Designing a minibinder for proteasome assembly chaperone 4

The target is proteasome assembly chaperone 4 from Chironomini, possibly a single domain of it.

Target sequence: MKSTSTNFNTHLFTGEAAGQIINYRVLKMQDSIFIYIGKKDEEVLNGLAVGLLQPYNEKEAISTCILENKESQDLAQKLTVRLKKPTFISCNLNVDRLIAPIIEKHLIKEINEKPEFF

Starting binder: MSEEEEEEKLEELQEKIKEILKKFKEKGGSIEKHNDFIANMARAHLALMRGGSKEDIEELLKFLKEARDFVDDEDIKEDVDELYEEVKEFFEN

Structure prediction before any mutation:
Amino acid sequence: MKSTSTNFNTHLFTGEAAGQIINYRVLKMQDSIFIYIGKKDEEVLNGLAVGLLQPYNEKEAISTCILENKESQDLAQKLTVRLKKPTFISCNLNVDRLIAPIIEKHLIKEINEKPEFF
Amino acid sequence: MSEEEEEEKLEELQEKIKEILKKFKEKGGSIEKHNDFIANMARAHLALMRGGSKEDIEELLKFLKEARDFVDDEDIKEDVDELYEEVKEFFEN
């Protein structure tokens, strides 16, 4: 069978923060999750991080950057604990202390409502 | 090959993955069409972080091949192919 542009389950959803529409693109891979976060009309690649569970304590994760971005690193740590699998985060927004909780809230809500895509 | 030489090589390869991703960004690649490319480059980077076990290198090669398949820019494809061959030559022989 001919492969398309992706060999993963793909899920797109949106949210709003500070009057801007945010695209979330979730790729569920065999052993991990990749989540891209960007402004609808300005999708760029600025940050990329990965979170990994600690071997003996699934309530803890470590994270590191592939492309330096603090919000990507912070979200990767938090979501890895929530999802219990390696989680890649590419957050490409100008995130301040007011927007960061909104992004996290959007992700947690979608994970709870549509867990089959995570 | 010494453990120090292997560790230096793994770090060098991680930097090459970062440089390929930066080149993709600079060329303005479409995120919508390239999520699988980005994801597989990230998976390759993680395999390098875990080390040079035979299983990690096999995953690295698999992820590089899959990443190559999902990018349409010929210069980026060539960079990924060169990285793939570099990994094979250093770790498999």
């Amino acid at each position: 069978m001919k492969s398309t542009s992706t060999n993963f389950n793909t899920h797109l959803f949106t949210g709003e923060a500070a009057g801007q529409i945010i695209n979330y693109r979730v790729l569920k891979m065999q052993d991990s999750i990749f989540i891209y976060i960007g402004k609808k009309d300005e999708e760029v690649l600025n940050g990329l991080a990965v979170g990994l569970l600690q071997p003996y304590n699934e309530k803890e994760a470590i994270s590191t950057c592939i492309l330096e971005n603090k919000e990507s690193q912070d979200l990767a740590q938090k979501l890895t604990v929530r999802l219990k699998k390696p989680t890649f985060i590419s957050c490409n927004l100008n995130v301040d202390r007011l927007i960061a909780p909104i992004i996290e809230k959007h992700l947690i809500k979608e994970i709870n409502e549509k867990p089959e895509f995570f | 090959m010494s453990e120090e030489e292997e560790e230096e090589k793994l770090e060098e390869l991680q930097e090459k993955i970062k440089e390929i991703l930066k080149k993709f960004k600079e060329k303005g690649g479409s995120i919508e069409k390239h999520n699988d490319f980005i994801a597989n480059m990230a998976r390759a980077h993680l395999a390098l972080m875990r080390g040079g076990s035979k299983e990690d290198i096999e995953e690295l090669l698999k992820f590089l091949k899959e990443a190559r398949d999902f990018v349409d820019d010929e210069d980026i494809k060539e960079d990924v192919d060169e990285l793939y061959e570099e990994v094979k030559e250093f770790f498999e022989n």

All structures here are computer models, and the effects on binding are predicted from them rather than measured.

1. Problem: What does N35→F + L46→W, both in helix 2, do to the starting binder? Solution: The pair is predicted to impair binding. Binder N35 rests against target R25, and phenylalanine extends that contact to V26, L27, F34 and Y36. Tryptophan keeps leucine's contacts with target L52 and F88 and adds P86. The wider coverage does not explain the setback, though one of the large rings may fit awkwardly. The starting design remains the incumbent, the best so far.

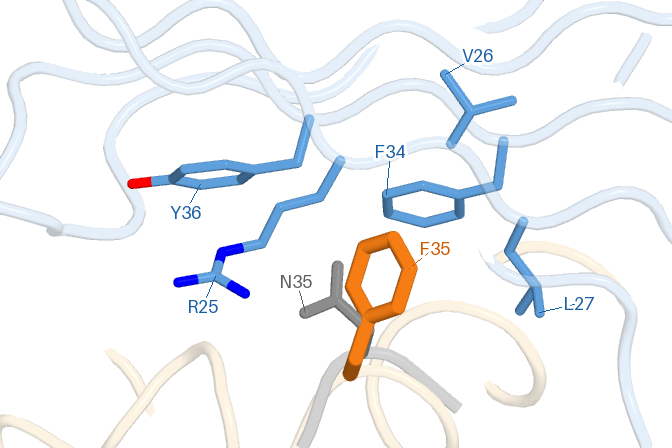
N35→F beside target R25, V26, L27, F34 and Y36, with the old side chain gray, the new one orange and the target's residues blue. Here and below, any dashes link polar atoms that lie close in one sampled model; some don't hold up in repeat predictions, and the text doesn't count them.

2. Problem: How does the binder respond to K18→T + L46→I? Solution: This variant is predicted to be deleterious and is dropped. In helix 1, position 18 trades packing against target I66 for a hydrogen bond to its backbone. Isoleucine at 46 keeps target L52 and F88 and adds V50, while binder N35 reaches target F34. Both new side chains branch close to the backbone, which helices tend to disfavor, and that may offset the added contacts.

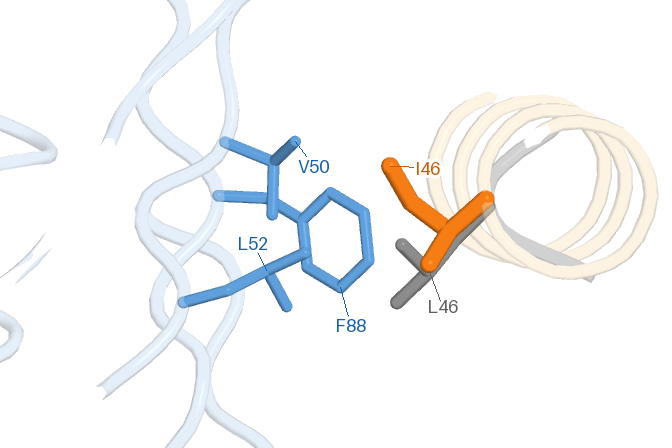
L46→I with target V50, L52 and F88.

3. Problem: What follows from L21→V + R43→W? Solution: Binding is predicted to be impaired, so the incumbent stays. Valine at 21 touches target I66 as well as L67. Tryptophan keeps arginine's contacts with target M29 and F88, loses F8, and hydrogen-bonds to S32. Binder A39 and L46 pick up target F8 and P86, respectively, but binder A42 loses target L48. These mixed changes point to neither mutation in particular.

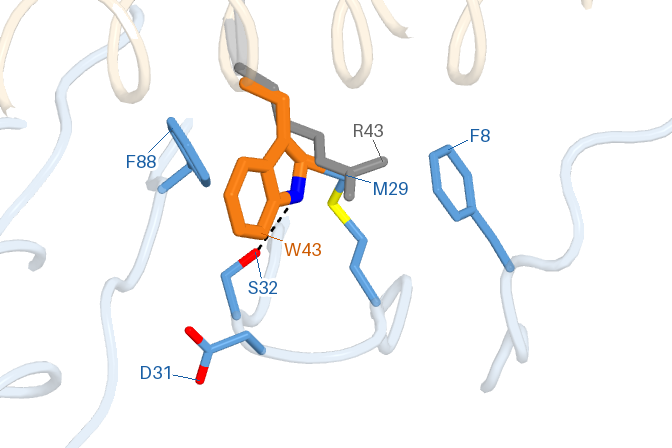
R43→W with target F8, M29, D31, S32 and F88.

4. Problem: What is the effect of R50→F in helix 2 + F70→N in helix 3? Solution: The combination is predicted to be neutral and is not kept. Phenylalanine at 50 settles against target L52, which arginine only grazes, and binder L46 gains target V50. Asparagine at 70 gives up the old ring's contacts with target S5, T6 and N7. A gain may cancel a loss, or both sites may matter little.

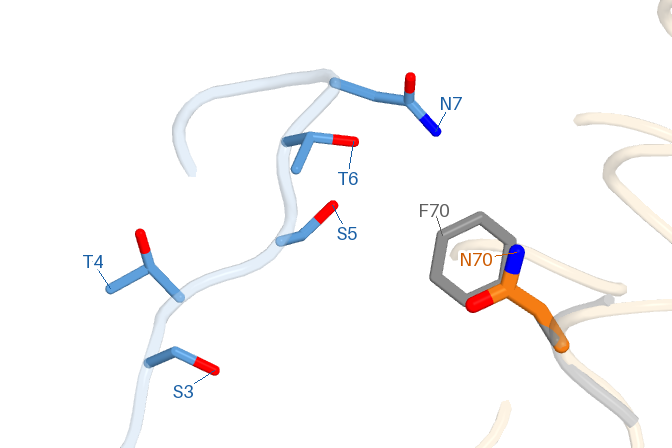
F70→N with target S3, T4, S5, T6 and N7.

5. Problem: How does N35→R + A42→P + L46→F fare? Solution: Predicted binding is about the same, and the incumbent stands. Position 35 exchanges packing on target R25 for a hydrogen bond to T10. Proline, usually disruptive within a helix, preserves alanine's contacts with target L48 and F88. Phenylalanine at 46 adds target V50 and P86 to L52 and F88. Among other shifts, binder I31 gains target F34 while A39 loses it. An aromatic ring at 46 seems tolerable, at least in this company.

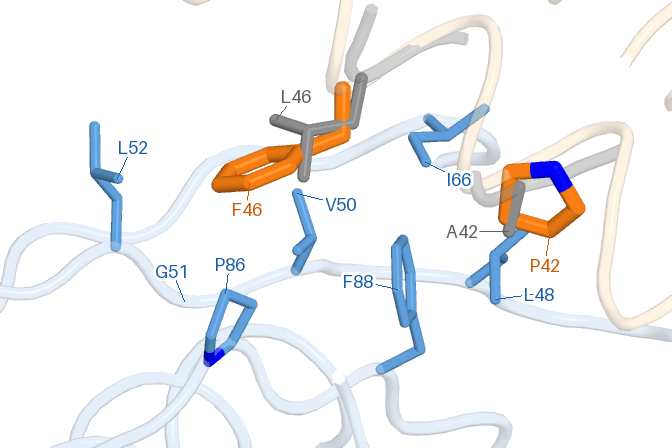
L46→F + A42→P with target L48, V50, G51, L52, I66, P86 and F88.

6. Problem: What happens with I31→D + A39→Y + N40→M, all in helix 2? Solution: The variant is predicted to impair binding severely and is discarded. Binder I31 lies against target Y36, E43, V44 and L45, whereas aspartate only brushes E43. Tyrosine at 39 adds target F8 and a hydrogen bond to S32, and methionine also packs against F8. However, binder K22, F24 and E32 lose target L67, L45 and R25, respectively. Replacing hydrophobic packing with a negative charge near target E43 is a plausible cause.

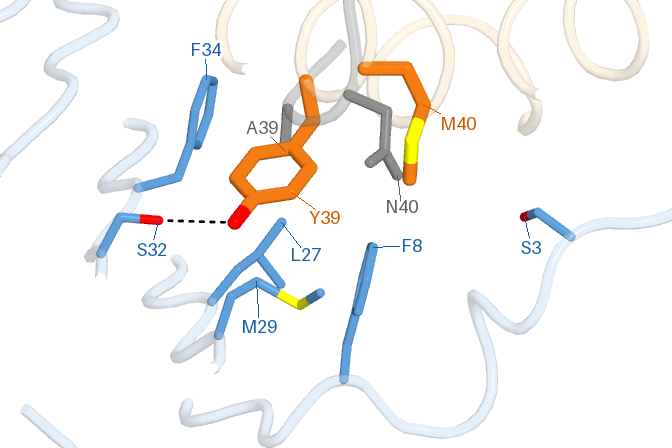
A39→Y + N40→M with target S3, F8, L27, M29, S32 and F34.

7. Problem: What does F24→S + A39→G + M49→E do? Solution: It is predicted to be strongly deleterious, and the incumbent is retained. No reliable bound arrangement emerges, so only the old contacts can be read: binder F24 covers target L45, A39 meets M29 and F34, and M49 meets T64. Each mutation removes nonpolar surface, and glycine may also loosen helix 2, but their shares cannot be separated.

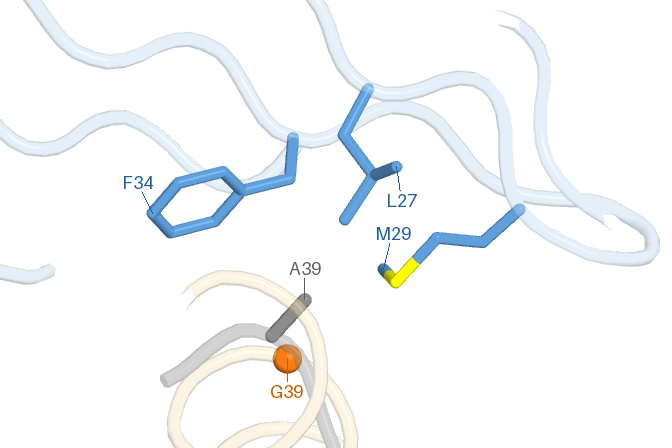
A39→G with target L27, M29 and F34.

8. Problem: How does F24→V + I38→H + A42→V compare with the incumbent? Solution: A large impairment of binding is predicted, and the variant is dropped. Its placement on the target is too uncertain to assign contacts. In the incumbent, binder F24 and I38 share target L45, I38 also meets F34, and A42 sits against L48 and F88. A smaller residue at 24, a more polar one at 38 or branching at 42 could each upset this hydrophobic patch.

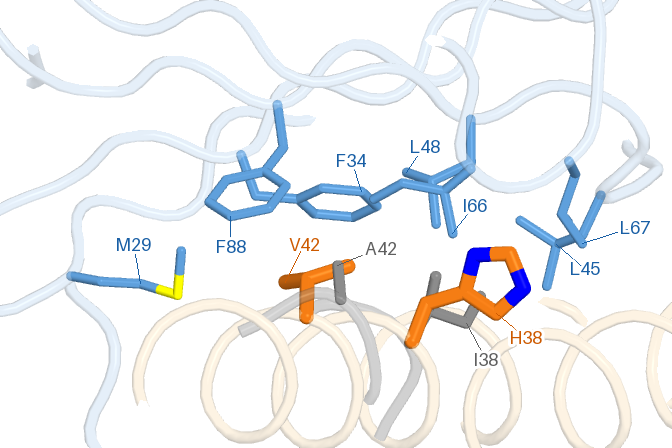
A42→V + I38→H with target M29, F34, L45, L48, I66, L67 and F88.

9. Problem: What comes of L21→F + E32→L? Solution: The pair is predicted to improve binding and becomes the incumbent. Leucine at 21 reaches only target L67, but phenylalanine spans L45, L48, I66 and L67, a nonpolar cluster well suited to a ring. Position 32 moves from target R25 to E43 and sheds its negative charge. Binder K18 and S30 gain hydrogen bonds to the target's C65 backbone and E43, respectively, although some packing elsewhere is lost. Fuller coverage of the cluster may help, but neither mutation is tested alone.

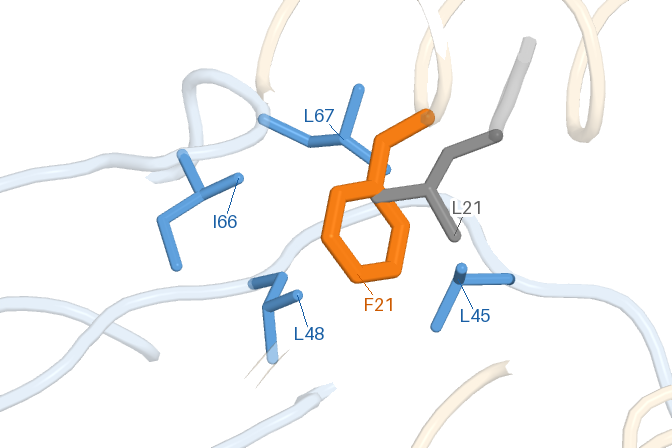
L21→F with target L45, L48, I66 and L67.

10. Problem: Starting from this incumbent, what does I31→K + L32→S + H45→V do? Solution: Predicted binding is greatly impaired, so none of these is kept. The binder shifts on the target. Lysine at 31 still touches target E43 but loses the backbone hydrogen bond to it, along with packing on Y36, V44 and L45. Serine at 32 has no lasting contact, while valine at 45 retains target I66. Since variants with either charge at 31 fare badly, this site probably prefers a hydrophobic residue.

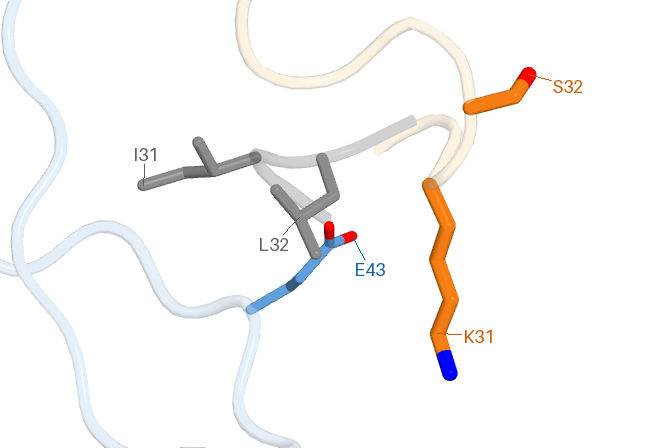
I31→K + L32→S near target E43, with the old binder superimposed on the new pose.

11. Problem: What is the result of R43→A + R50→Q? Solution: These mutations are predicted to be deleterious, leaving the incumbent in place. Binder R43 lies along target F8 and M29, whereas alanine scarcely reaches M29. Binder R50 forms a salt bridge with target D31 in the incumbent, and glutamine merely skims L52 and P86. Either the lost packing or the lost charge pair could account for the decline.

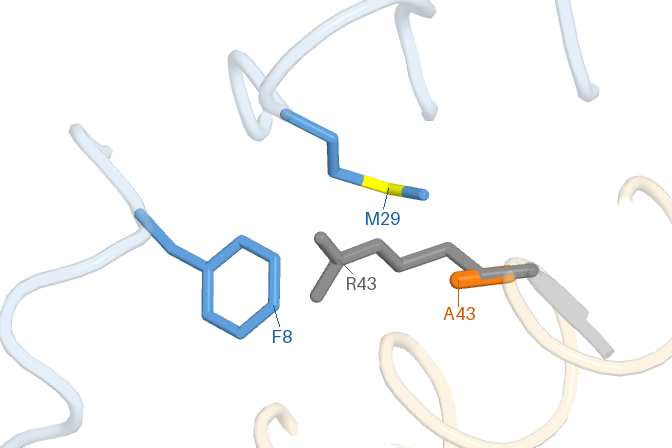
R43→A with target F8 and M29.

12. Problem: How is binding affected by K18→M + L32→N? Solution: The variant is predicted to impair it and is set aside. Methionine keeps target I66 but cannot make lysine's hydrogen bond to the C65 backbone. Asparagine stays against target E43 and adds a hydrogen bond to R25. The exchange does not clearly explain the outcome, though asparagine offers less nonpolar surface than leucine and is less suited to a helix.

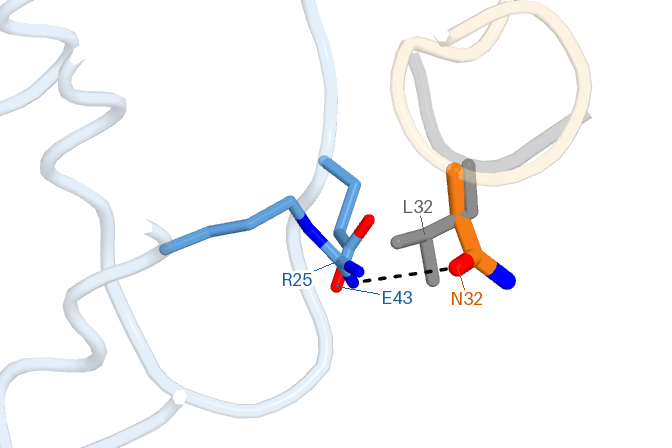
L32→N with target R25 and E43.

13. Problem: What does helix 2 make of I31→F + N35→Q + H45→F? Solution: The trio is predicted to be beneficial and is carried forward as the incumbent. Phenylalanine at 31 keeps target Y36 and the backbone hydrogen bond with E43, and now packs against R25 and F34 instead of V44 and L45. At 45, the new ring extends from target I66 to V50 and T64. Glutamine at 35 loses asparagine's hydrogen bond to target R25, and binder K18 loses its bond to target C65. Aromatic packing may outweigh those losses, though the credit belongs to the set.

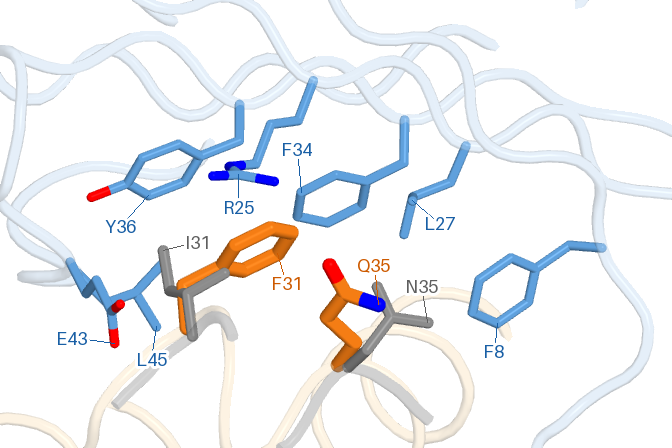
I31→F + N35→Q with target F8, R25, L27, F34, Y36, E43 and L45.

14. Problem: What about E66→D + R68→Y + V87→T, in helices 3 and 4? Solution: The predicted effect is neutral, and the incumbent is unchanged. None of these binder positions holds a steady contact with the target before or after mutation, which probably explains the indifference.

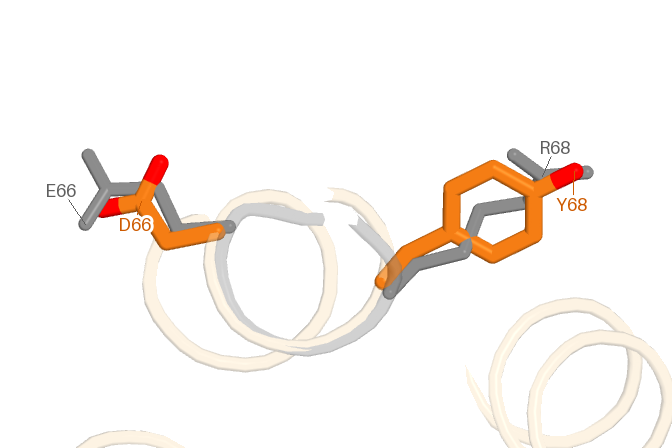
E66→D + R68→Y, with no target residue near enough to be drawn.

15. Problem: How does K22→Q + E66→D turn out? Solution: It is predicted to leave binding essentially unchanged and is not adopted. Glutamine at 22 rests against target L67, which lysine only grazes, while binder D36 loses packing on target T6. Position 66 again makes no stable contact. These look like minor adjustments at the rim.

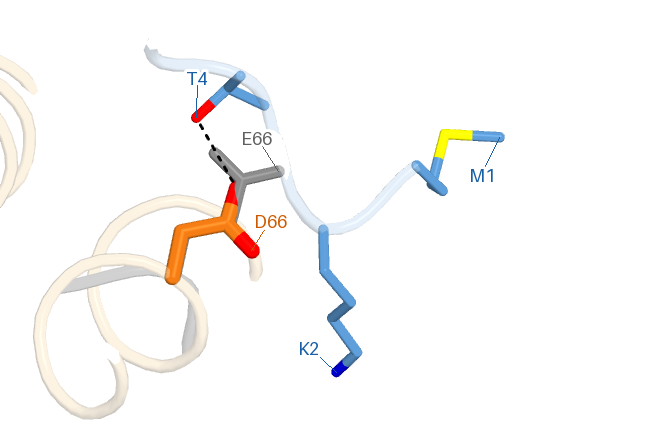
E66→D with target M1, K2 and T4.

16. Problem: What does A39→L + K65→A bring? Solution: This variant is predicted to be neutral, so the incumbent holds. Alanine at 39 hardly touches target F8 and M29, while leucine packs against both, plus T6, L27 and F34. Binder F31 gains target L27, A42 loses target F34, and position 65 stays clear of the interface. There appears to be room at 39, but filling it brings no evident advantage here.

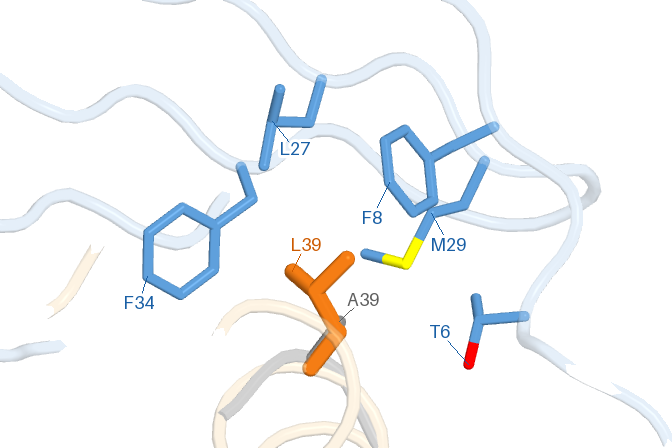
A39→L with target T6, F8, L27, M29 and F34.

The best design is variant 13, carrying L21→F + I31→F + E32→L + N35→Q + H45→F. It is predicted to improve binding greatly over the start, and its modelled interface is a confident one.

Final binder: MSEEEEEEKLEELQEKIKEIFKKFKEKGGSFLKHQDFIANMARAFLALMRGGSKEDIEELLKFLKEARDFVDDEDIKEDVDELYEEVKEFFEN

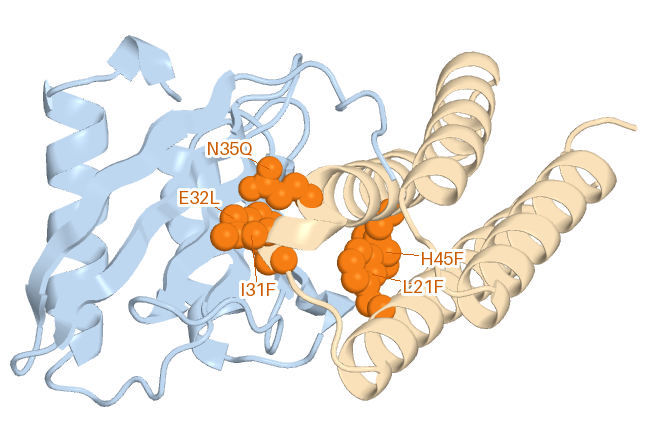
The final complex, with the target pale blue, the binder pale orange and the side chains that differ from the start as orange spheres.

The predictions favor hydrophobic coverage of the target's strands and adjoining loops by helices 1 and 2. Phenylalanine suits binder position 21, against target L45, L48, I66 and L67; position 31, against R25, F34 and Y36; and position 45, against V50, T64 and I66. Binder F24, L32, I38, A42, L46 and M49 supply further nonpolar packing, and the long chain of R43 lies on target M29. Polar binder residues add hydrogen bonds: K25 to target N46, S30 to E43, and D36 and N40 to T6.

Because the mutations come in groups, the cautions are inferences. The predictions disfavor charge at binder position 31, smaller residues at 24, small polar ones at 32, and the tested replacements of K18 and R43. Added bulk at 35, 39 or 46 can widen contact without any predicted gain, and the changes tried in helices 3 and 4 show no predicted benefit.